# Mutating an antibody against ribosomal protein uL29

The antibody covers a mostly helical surface of uL29, a large ribosomal subunit protein from the TACK group of archaea. Glutamates, lysines and arginines line this face, flanked by a cluster of leucines and an exposed phenylalanine.

Target sequence: MPLVRLSELREMDRKSLEDKLLELKRELFRVRVQKAVSGQLDNPSVEKELRKSIARVLTVMRERGYIKPRRRL

Starting antibody Fv: VH: EVKLVESGGGLVAPGGSLKLSCAASGFSFKSSPMSWVRQTPEKRLEWVAYIVGDSFLVYYPDTVKGRFTISRDNAKNTLYLQMSSLKSEDTAIYYCIRYEAGEGYWGQGTTLTVSS VL: DVLMTQTPLSLPVSLGDQASISCRSSQTLIFDPDINQLEWYLQKPGQSPKLLIYRMSDRASGVPDRFSGSGSGTDFTLKISRVEAEDLGVYYCFQNFFTQFTFGGGTKLEIK

This is the structural model for those sequences.
């Protein structure tokens, strides 16, 4: 199962989304720093799942106008 | 007002088990990372478990990994620490902690004594 | 594990003195202003620890401006510009930069 479900994010208010984003960024930072020190992670998929979860939160925040639109591809 | 109340401490024989609880109020519990930290009789502070708001990540130090399980019930605003295979070195005051930027709130603690 | 070494273990002072407490990490710590990674706590007698400083240098709510934190790399300092009686107790530094969190061993601030 994904770390953060899109349906759960869409029920969150602005403060809850901002709090979730900070939590996910903090955990991604910890995982990356741990990987740099130990050379690998116990669960290699955690970093990818954290990045995906952050992207989902940012998508919802952009749709609602809480943050600036991304540059188009 | 943020309020954290630990309970469930007591006297346990080596090898025994005990579950601690922490009742939380005054903040958005489900969105807050939580920890258990213990203070030994020598006054050292030792972190023993960390859990994110929706429980998808938990961390433990090697000293308790495999013996302790942190969990939370967001519907009841309650944090738990299930402890098993207890050793005399686990004797401490156990604190429940809310992590928030600029606001590290600690409960009053509950005491575990592991003695024969 | 990241070790956090505090010095001194005991710091006798007179009221009104400046006090300085050192915390040194066994690993270089990377500071990000949005991530709470280095903290200082005070435990007064008979109480649970209370947050003084977070993100290395930001004072927690209600903490007087005579407390300041600084540092970089592996070397961190808590300063008290003029010690008052309510500042007495044990000070701990704390890092949560990694998936293993660690406290320093503590520094007891006490009257000469």
């Amino acid at each position: 199962m994904p770390l953060v479900r899109l349906s759960e994010l869409r029920e969150m208010d602005r403060k809850s989304l901002e709090d979730k984003l900070l939590e996910l960024k903090r955990e991604l930072f910890r995982v990356r720093v741990q990987k740099a020190v130990s050379g690998q992670l116990d669960n290699p998929s955690v970093e990818k799942e954290l990045r995906k979860s952050i992207a989902r939160v940012l998508t919802v925040m952009r749709e609602r106008g809480y943050i600036k639109p991304r540059r188009r591809l | 007002e943020v309020k954290l109340v630990e309970s469930g401490g007591g006297l346990v024989a080596p090898g025994g088990s005990l579950k601690l609880s922490c009742a939380a109020s005054g903040f958005s519990f489900k969105s807050s990372p939580m920890s258990w930290v213990r203070q030994t009789p020598e006054k050292r502070l030792e972190w023993v478990a960390y859990i994110v708001g929706d429980s998808f990540l938990v961390y433990y130090p090697d000293t308790v990994k495999g013996r302790f399980t942190i969990s939370r019930d967001n519907a009841k605003n309650t944090l738990y620490l299930q402890m098993s295979s207890l050793k005399s070195e686990d004797t401490a005051i156990y604190y429940c902690i809310r992590y928030e930027a600029g606001e590290g709130y600690w409960g009053q603690g509950t005491t575990l004594t592991v003695s024969s | 594990d990241v070790l956090m070494t505090q010095t001194p273990l005991s710091l006798p002072v007179s009221l009104g003195d400046q006090a300085s407490i050192s915390c040194r990490s066994s690993q270089t710590l990377i500071f990000d202003p949005d991530i709470n990674q280095l903290e200082w706590y005070l435990q007064k007698p008979g109480q649970s620890p209370k947050l003084l400083i977070y993100r290395m240098s930001d004072r927690a709510s209600g903490v007087p401006d005579r407390f300041s934190g600084s540092g970089s790399g592996t070397d961190f300092t808590l300063k008290i510009s003029r010690v008052e009686a309510e500042d007495l107790g044990v000070y701990y530094c704390f890092q949560n930069f990694f998936t293993q969190f660690t406290f320093g061993g503590g520094t007891k601030l006490e009257i000469k």

Antibody residues carry the prefix H: (heavy chain) or L: (light chain), and target residues have none. Numbering runs sequentially along each chain. The structures and binding effects described here may be plausible, but all are computed and none is measured.

1. With H:S31→D and L:F101→V, predicted binding is much weaker than for the starting design. H:S31 has no steady contact to lose, whereas the L:F101 ring in CDR-L3 rests against R30. Valine may be too short to replace it, but the variant cannot be placed reliably on the target, and either mutation could be responsible.

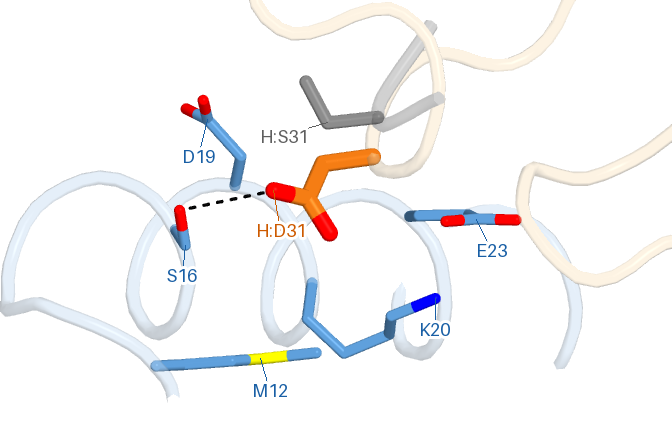
H:S31→D near D19, K20 and E23, with the old side chain gray, the new one orange and target residues blue. The close-ups each come from a single predicted structure, whose polar contacts are dashed; the text follows the consensus of the predictions, so the two can differ.

2. Combining H:F56→S, L:I35→L and L:Q37→N on the starting design also makes predicted binding much weaker. Beforehand, H:F56 lies against L3, L24 and L50, L:I35 meets R26 and F29, and L:Q37 grazes F29. No dependable pose emerges, though a small polar serine seems a poor match for the leucine cluster.

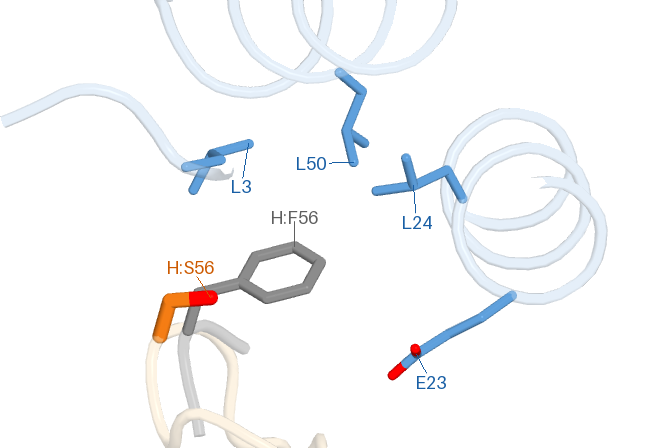
H:F56→S, overlaid on the earlier pose, with L3, L24 and L50.

3. H:Y50→W alone weakens predicted binding. This CDR-H2 tyrosine packs against E27 and hydrogen-bonds to both E27 and R30. Tryptophan is bulkier and lacks the hydroxyl, so it probably suits this polar site less well, although its placement is uncertain.

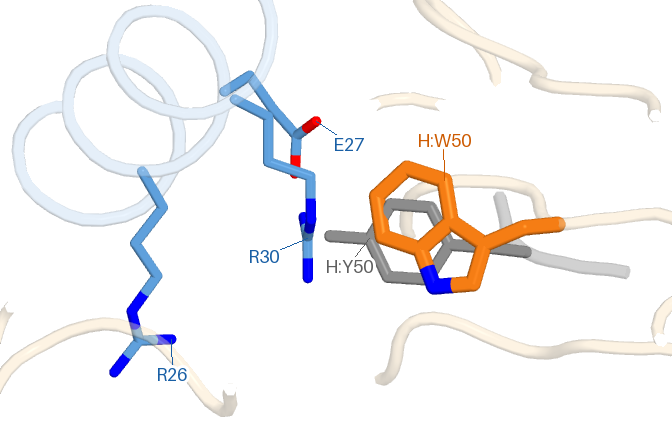
H:Y50→W beside R26, E27 and R30.

4. The pair H:A101→V and L:Q37→N gives stronger predicted binding and becomes the best design so far. Position H:101 in CDR-H3 has no steady contact before or after, and the shorter L:N37 gives up a marginal touch on F29. Nearby, L:D32 now packs against F29. The contacts at the mutated positions do not explain the gain.

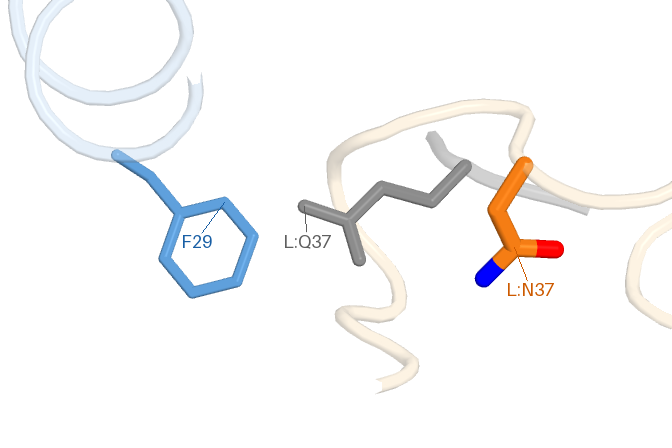
L:Q37→N near F29.

5. Adding H:V52→F strengthens predicted binding, and the mutation is kept. Valine at this CDR-H2 position reaches only E27, while phenylalanine spans L3, E23, L24 and E27, plausibly burying both leucine surface and the glutamates' nonpolar stems. The antibody also shifts: H:K30 forms a salt bridge with E8, H:S31 makes a backbone hydrogen bond to K20, and H:P33 meets E23. In exchange, it loses the H:G53 hydrogen bond to E23, the H:D54 salt bridge with K20 and the packing of H:Y59 against E27.

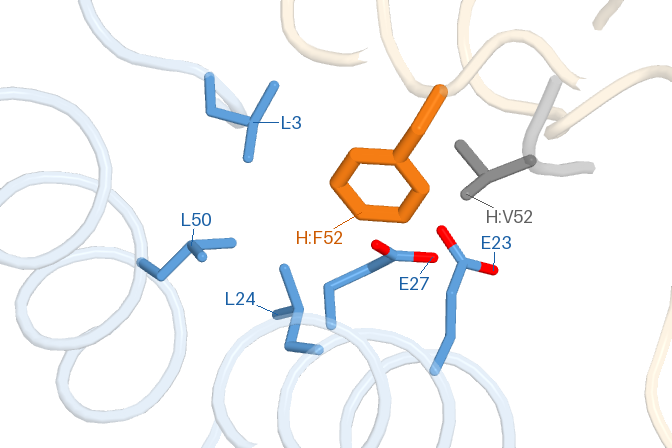
H:V52→F with L3, E23, L24 and E27.

6. H:S31→T, H:G102→S and L:F97→Y together yield stronger predicted binding, so all three carry forward. H:T31 keeps the backbone bond to K20 and adds packing against E8. H:S102 hydrogen-bonds to K15 and D19, where glycine made no lasting contact, while L:Y97 only brushes F29 and R30, as phenylalanine did. Elsewhere H:V101 meets E23, L:D34 meets K25, and L:I30 replaces L:F31 against F29. The new hydrogen bonds may help, but their share cannot be separated.

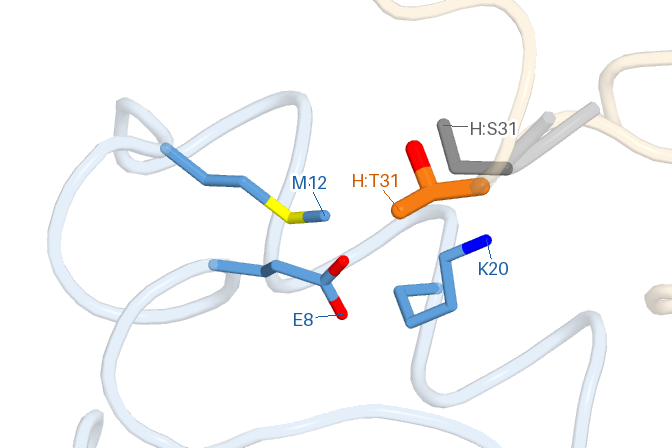
H:S31→T with E8, M12 and K20.

7. Under H:F52→M, H:S102→G and L:Y97→L, predicted binding is much weaker than for the best design so far. Methionine retains only E27 among the ring's partners, and glycine forfeits the bonds to K15 and D19. H:F56 also slips off L50, and H:V101 off E23. New packing of L:L97 and L:F31 against F29 apparently cannot compensate.

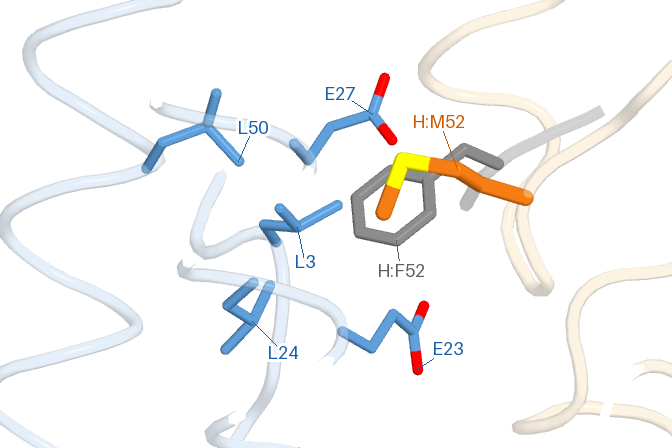
H:F52→M with L3, E23, L24 and E27.

8. The single mutation L:T99→I leaves predicted binding weaker. Threonine in CDR-L3 sits against R30, which isoleucine hardly reaches. R30 also loses its packing with H:Y59 and its backbone bond from L:F98, and L:D34 leaves K25, although L:I35 gains R26. The larger, nonpolar side chain seems to unsettle the arrangement around R30.

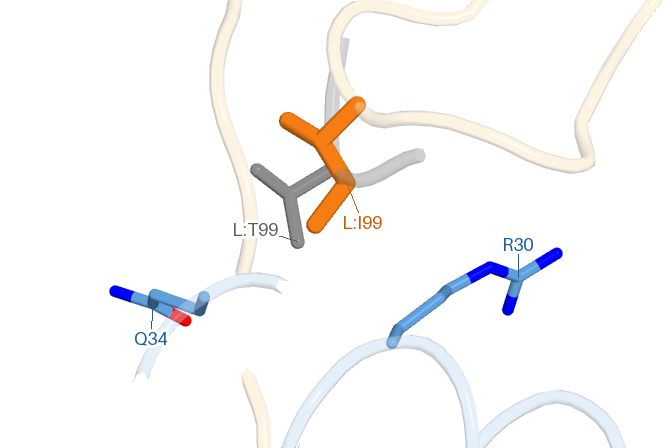
L:T99→I beside R30 and Q34.

9. A variant carrying H:P33→V, H:Y59→F and L:N96→E shows much weaker predicted binding. In the best design so far, H:P33 contacts E23, H:Y59 hydrogen-bonds to E27 and leans on R30, and L:N96 makes a backbone bond to R30. Phenylalanine lacks the hydroxyl for E27, but without a trustworthy pose the cause stays open.

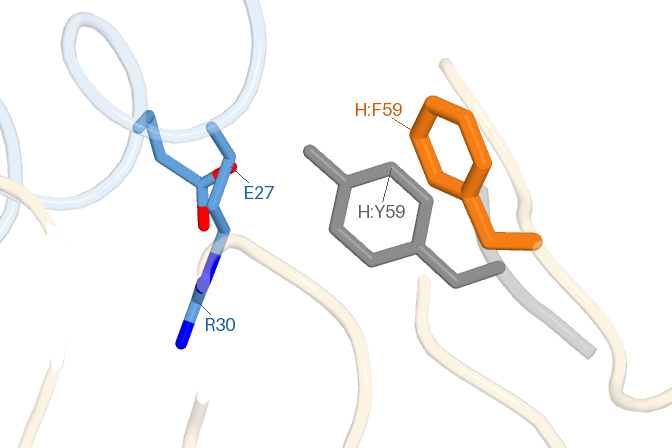
H:Y59→F, overlaid on the earlier pose, with E27 and R30.

10. Pairing H:P33→H with L:N37→D greatly weakens predicted binding. The proline packs against E23, and L:N37 by now both touches and hydrogen-bonds to R26. Aspartate might be expected to suit an arginine, and histidine might crowd the proline's site, but the modelled complex is too uncertain to check either idea.

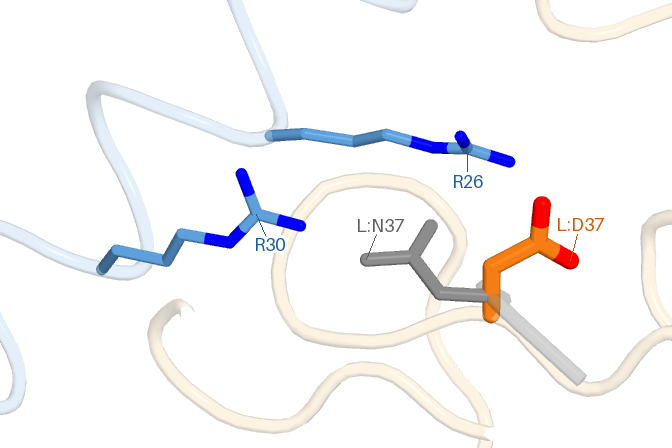
L:N37→D, overlaid on the earlier pose, with R26 and R30.

11. After H:S102→K, L:I35→Q and L:R55→Y, predicted binding is far weaker. The serine bonds to K15 and D19, the isoleucine covers K25 and F29, and the CDR-L2 arginine lies on L22. Lysine could repel K15, and glutamine offers F29 a less hydrophobic partner. Both are conjectures, as no reliable pose is found.

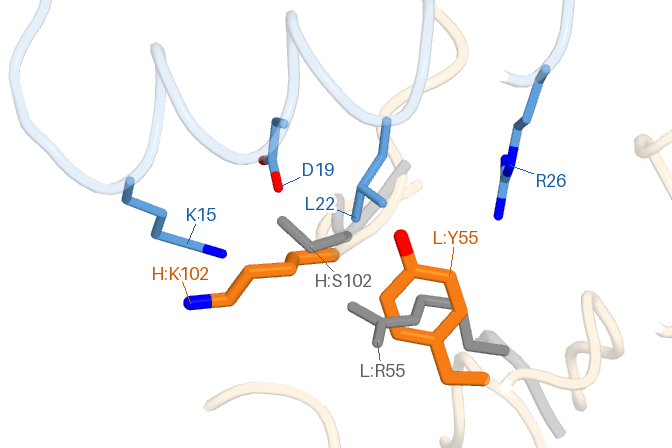
H:S102→K and L:R55→Y, overlaid on the earlier pose, with K15, D19, L22 and R26.

12. H:G53→D, L:I35→L and L:N96→D result in weaker predicted binding. Where glycine only skimmed L3, H:D53 forms a salt bridge with K20 but sits near the like-charged E23. L:L35 adds R26 to its contacts with K25 and F29, and L:D96 adds a salt bridge to its backbone bond with R30. However, H:F52 loses L3 and E23, and H:F56 loses E49. The lost aromatic packing may outweigh the new charge pairs.

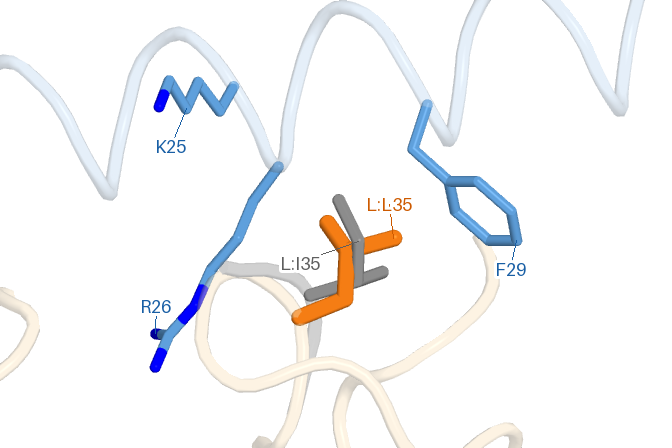
L:I35→L with K25, R26 and F29.

13. With H:Y50→F and the reversion H:V101→A, predicted binding becomes much weaker. Phenylalanine cannot make the tyrosine's hydrogen bond to E27. H:V101 has by now settled against D19, L22, E23 and R26, a patch that alanine would probably cover less well. Either loss could matter, and the variant's pose is unresolved.

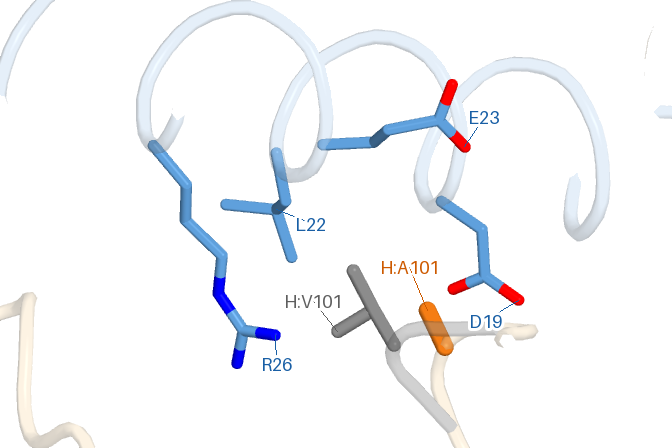
H:V101→A, overlaid on the earlier pose, with D19, L22, E23 and R26.

14. H:G53→Y leaves predicted binding about the same and is not kept. The tyrosine covers L3, E23 and L24 and hydrogen-bonds to E23, while H:E100 gains a salt bridge with K20. Meanwhile H:F52 loses L3 and E23, and H:F56 loses L3. The new ring appears mainly to take over surface its neighbours already covered.

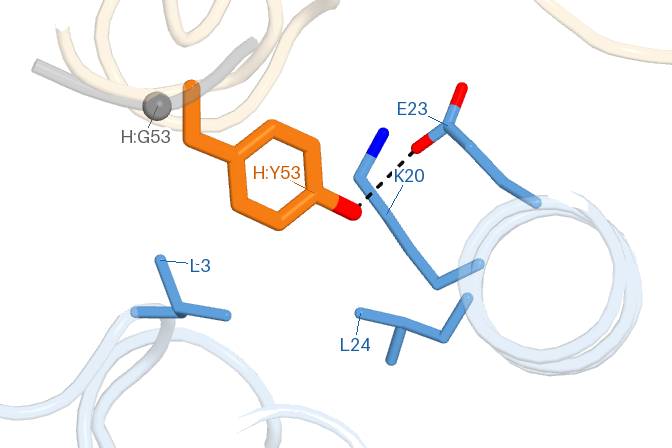
H:G53→Y with L3, K20, E23 and L24.

15. Introducing H:F52→M, L:N37→D and L:Y97→F makes predicted binding far weaker. Methionine again holds only E27. L:D37 trades a hydrogen bond for a salt bridge with R26, L:F97 stays peripheral, and L:I30 leaves F29. Both methionine variants fare badly, which points to the H:F52 ring, although neither isolates it.

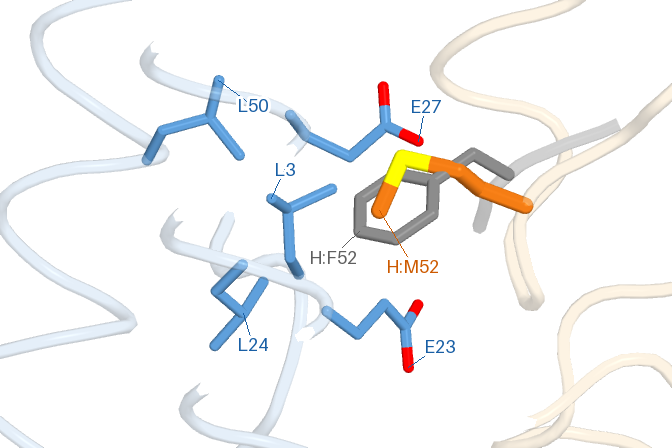
H:F52→M with L3, E23, L24, E27 and L50.

16. For H:F56→T, L:N96→S and L:Y97→R, predicted binding is much weaker. H:F56 normally rests on L3, V46, E49 and L50, L:N96 makes its backbone bond to R30, and L:Y97 lightly touches F29 and R30. The variant has no convincing pose. Threonine may leave the hydrophobic patch uncovered, and arginine may repel R30.

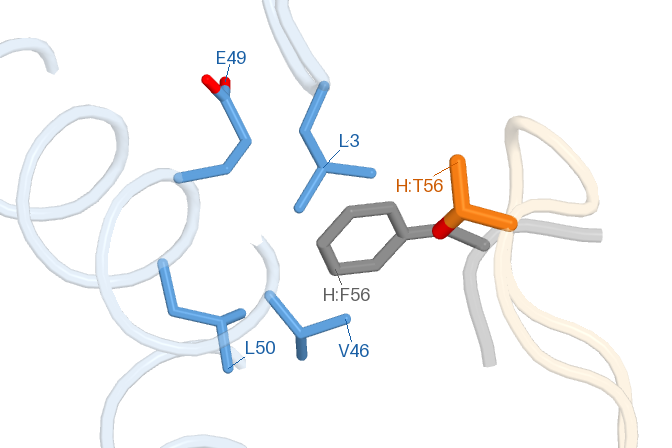
H:F56→T, overlaid on the earlier pose, with L3, V46, E49 and L50.

17. H:K30→R, H:L57→V and H:Y99→M make predicted binding stronger and are kept. In CDR-H1, arginine preserves the E8 salt bridge and adds hydrogen bonds to the backbone of P2 and L3, despite the nearby positive R5. H:V57 keeps E27 but releases V46, and H:M99 loses a faint contact with R26. H:T31 gains V4, L:Y54 bonds to K15, and H:Y59 replaces H:Y50 in packing against E27. Arginine's additional hydrogen-bond donors offer a plausible explanation, but the three mutations are only tested together.

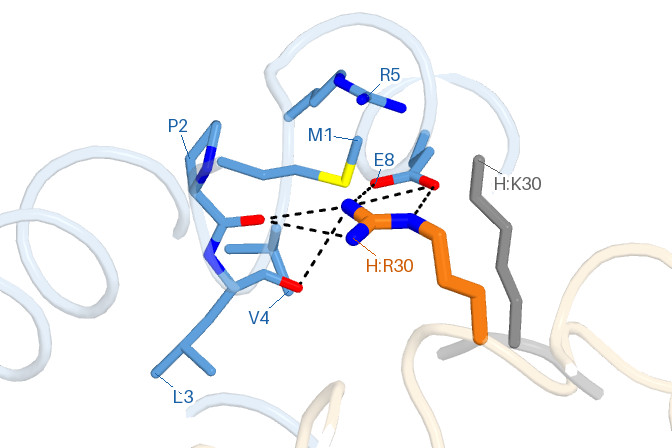
H:K30→R with P2, L3, R5 and E8.

Variant 17 is the best design overall, with much stronger predicted binding than the start and a confidently modelled interface. It carries H:K30→R, H:S31→T, H:V52→F, H:L57→V, H:Y99→M, H:A101→V, H:G102→S, L:Q37→N and L:F97→Y.

Final sequence: VH: EVKLVESGGGLVAPGGSLKLSCAASGFSFRTSPMSWVRQTPEKRLEWVAYIFGDSFVVYYPDTVKGRFTISRDNAKNTLYLQMSSLKSEDTAIYYCIRMEVSEGYWGQGTTLTVSS VL: DVLMTQTPLSLPVSLGDQASISCRSSQTLIFDPDINNLEWYLQKPGQSPKLLIYRMSDRASGVPDRFSGSGSGTDFTLKISRVEAEDLGVYYCFQNYFTQFTFGGGTKLEIK

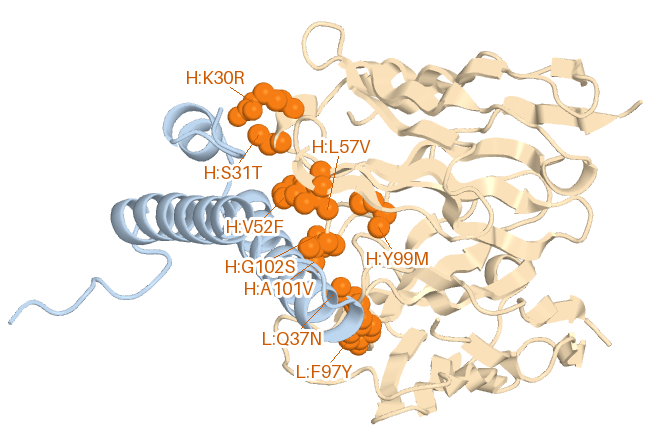
The final complex, with the target pale blue, the antibody pale orange and side chains that differ from the start as orange spheres.

Against this target, the predictions favor aromatic rings over the leucine cluster: H:F52 across L3, E23, L24 and E27, and H:F56 over L3, V46 and L50. H:F52 has the clearest support, because its gain comes from a single mutation. Around E27 and R30, they favor the hydrogen-bonding tyrosines H:Y50 and H:Y59, backbone bonds from L:N96 and L:F98, and packing from L:F101 and a compact L:T99.

Combined mutations give less direct support to arginine at H:30 by the target's N-terminus, valine at H:101 against the helix, and a small hydrogen-bonding serine at H:102 near D19. The best design also has a neutral L:N37 at R26 and a hydrophobic L:I35 on F29.

The predictions argue against replacing the interface rings or putting isoleucine at L:99. They show no benefit from covering the same surface twice, or from added acidic residues whose salt bridges come alongside lost aromatic packing.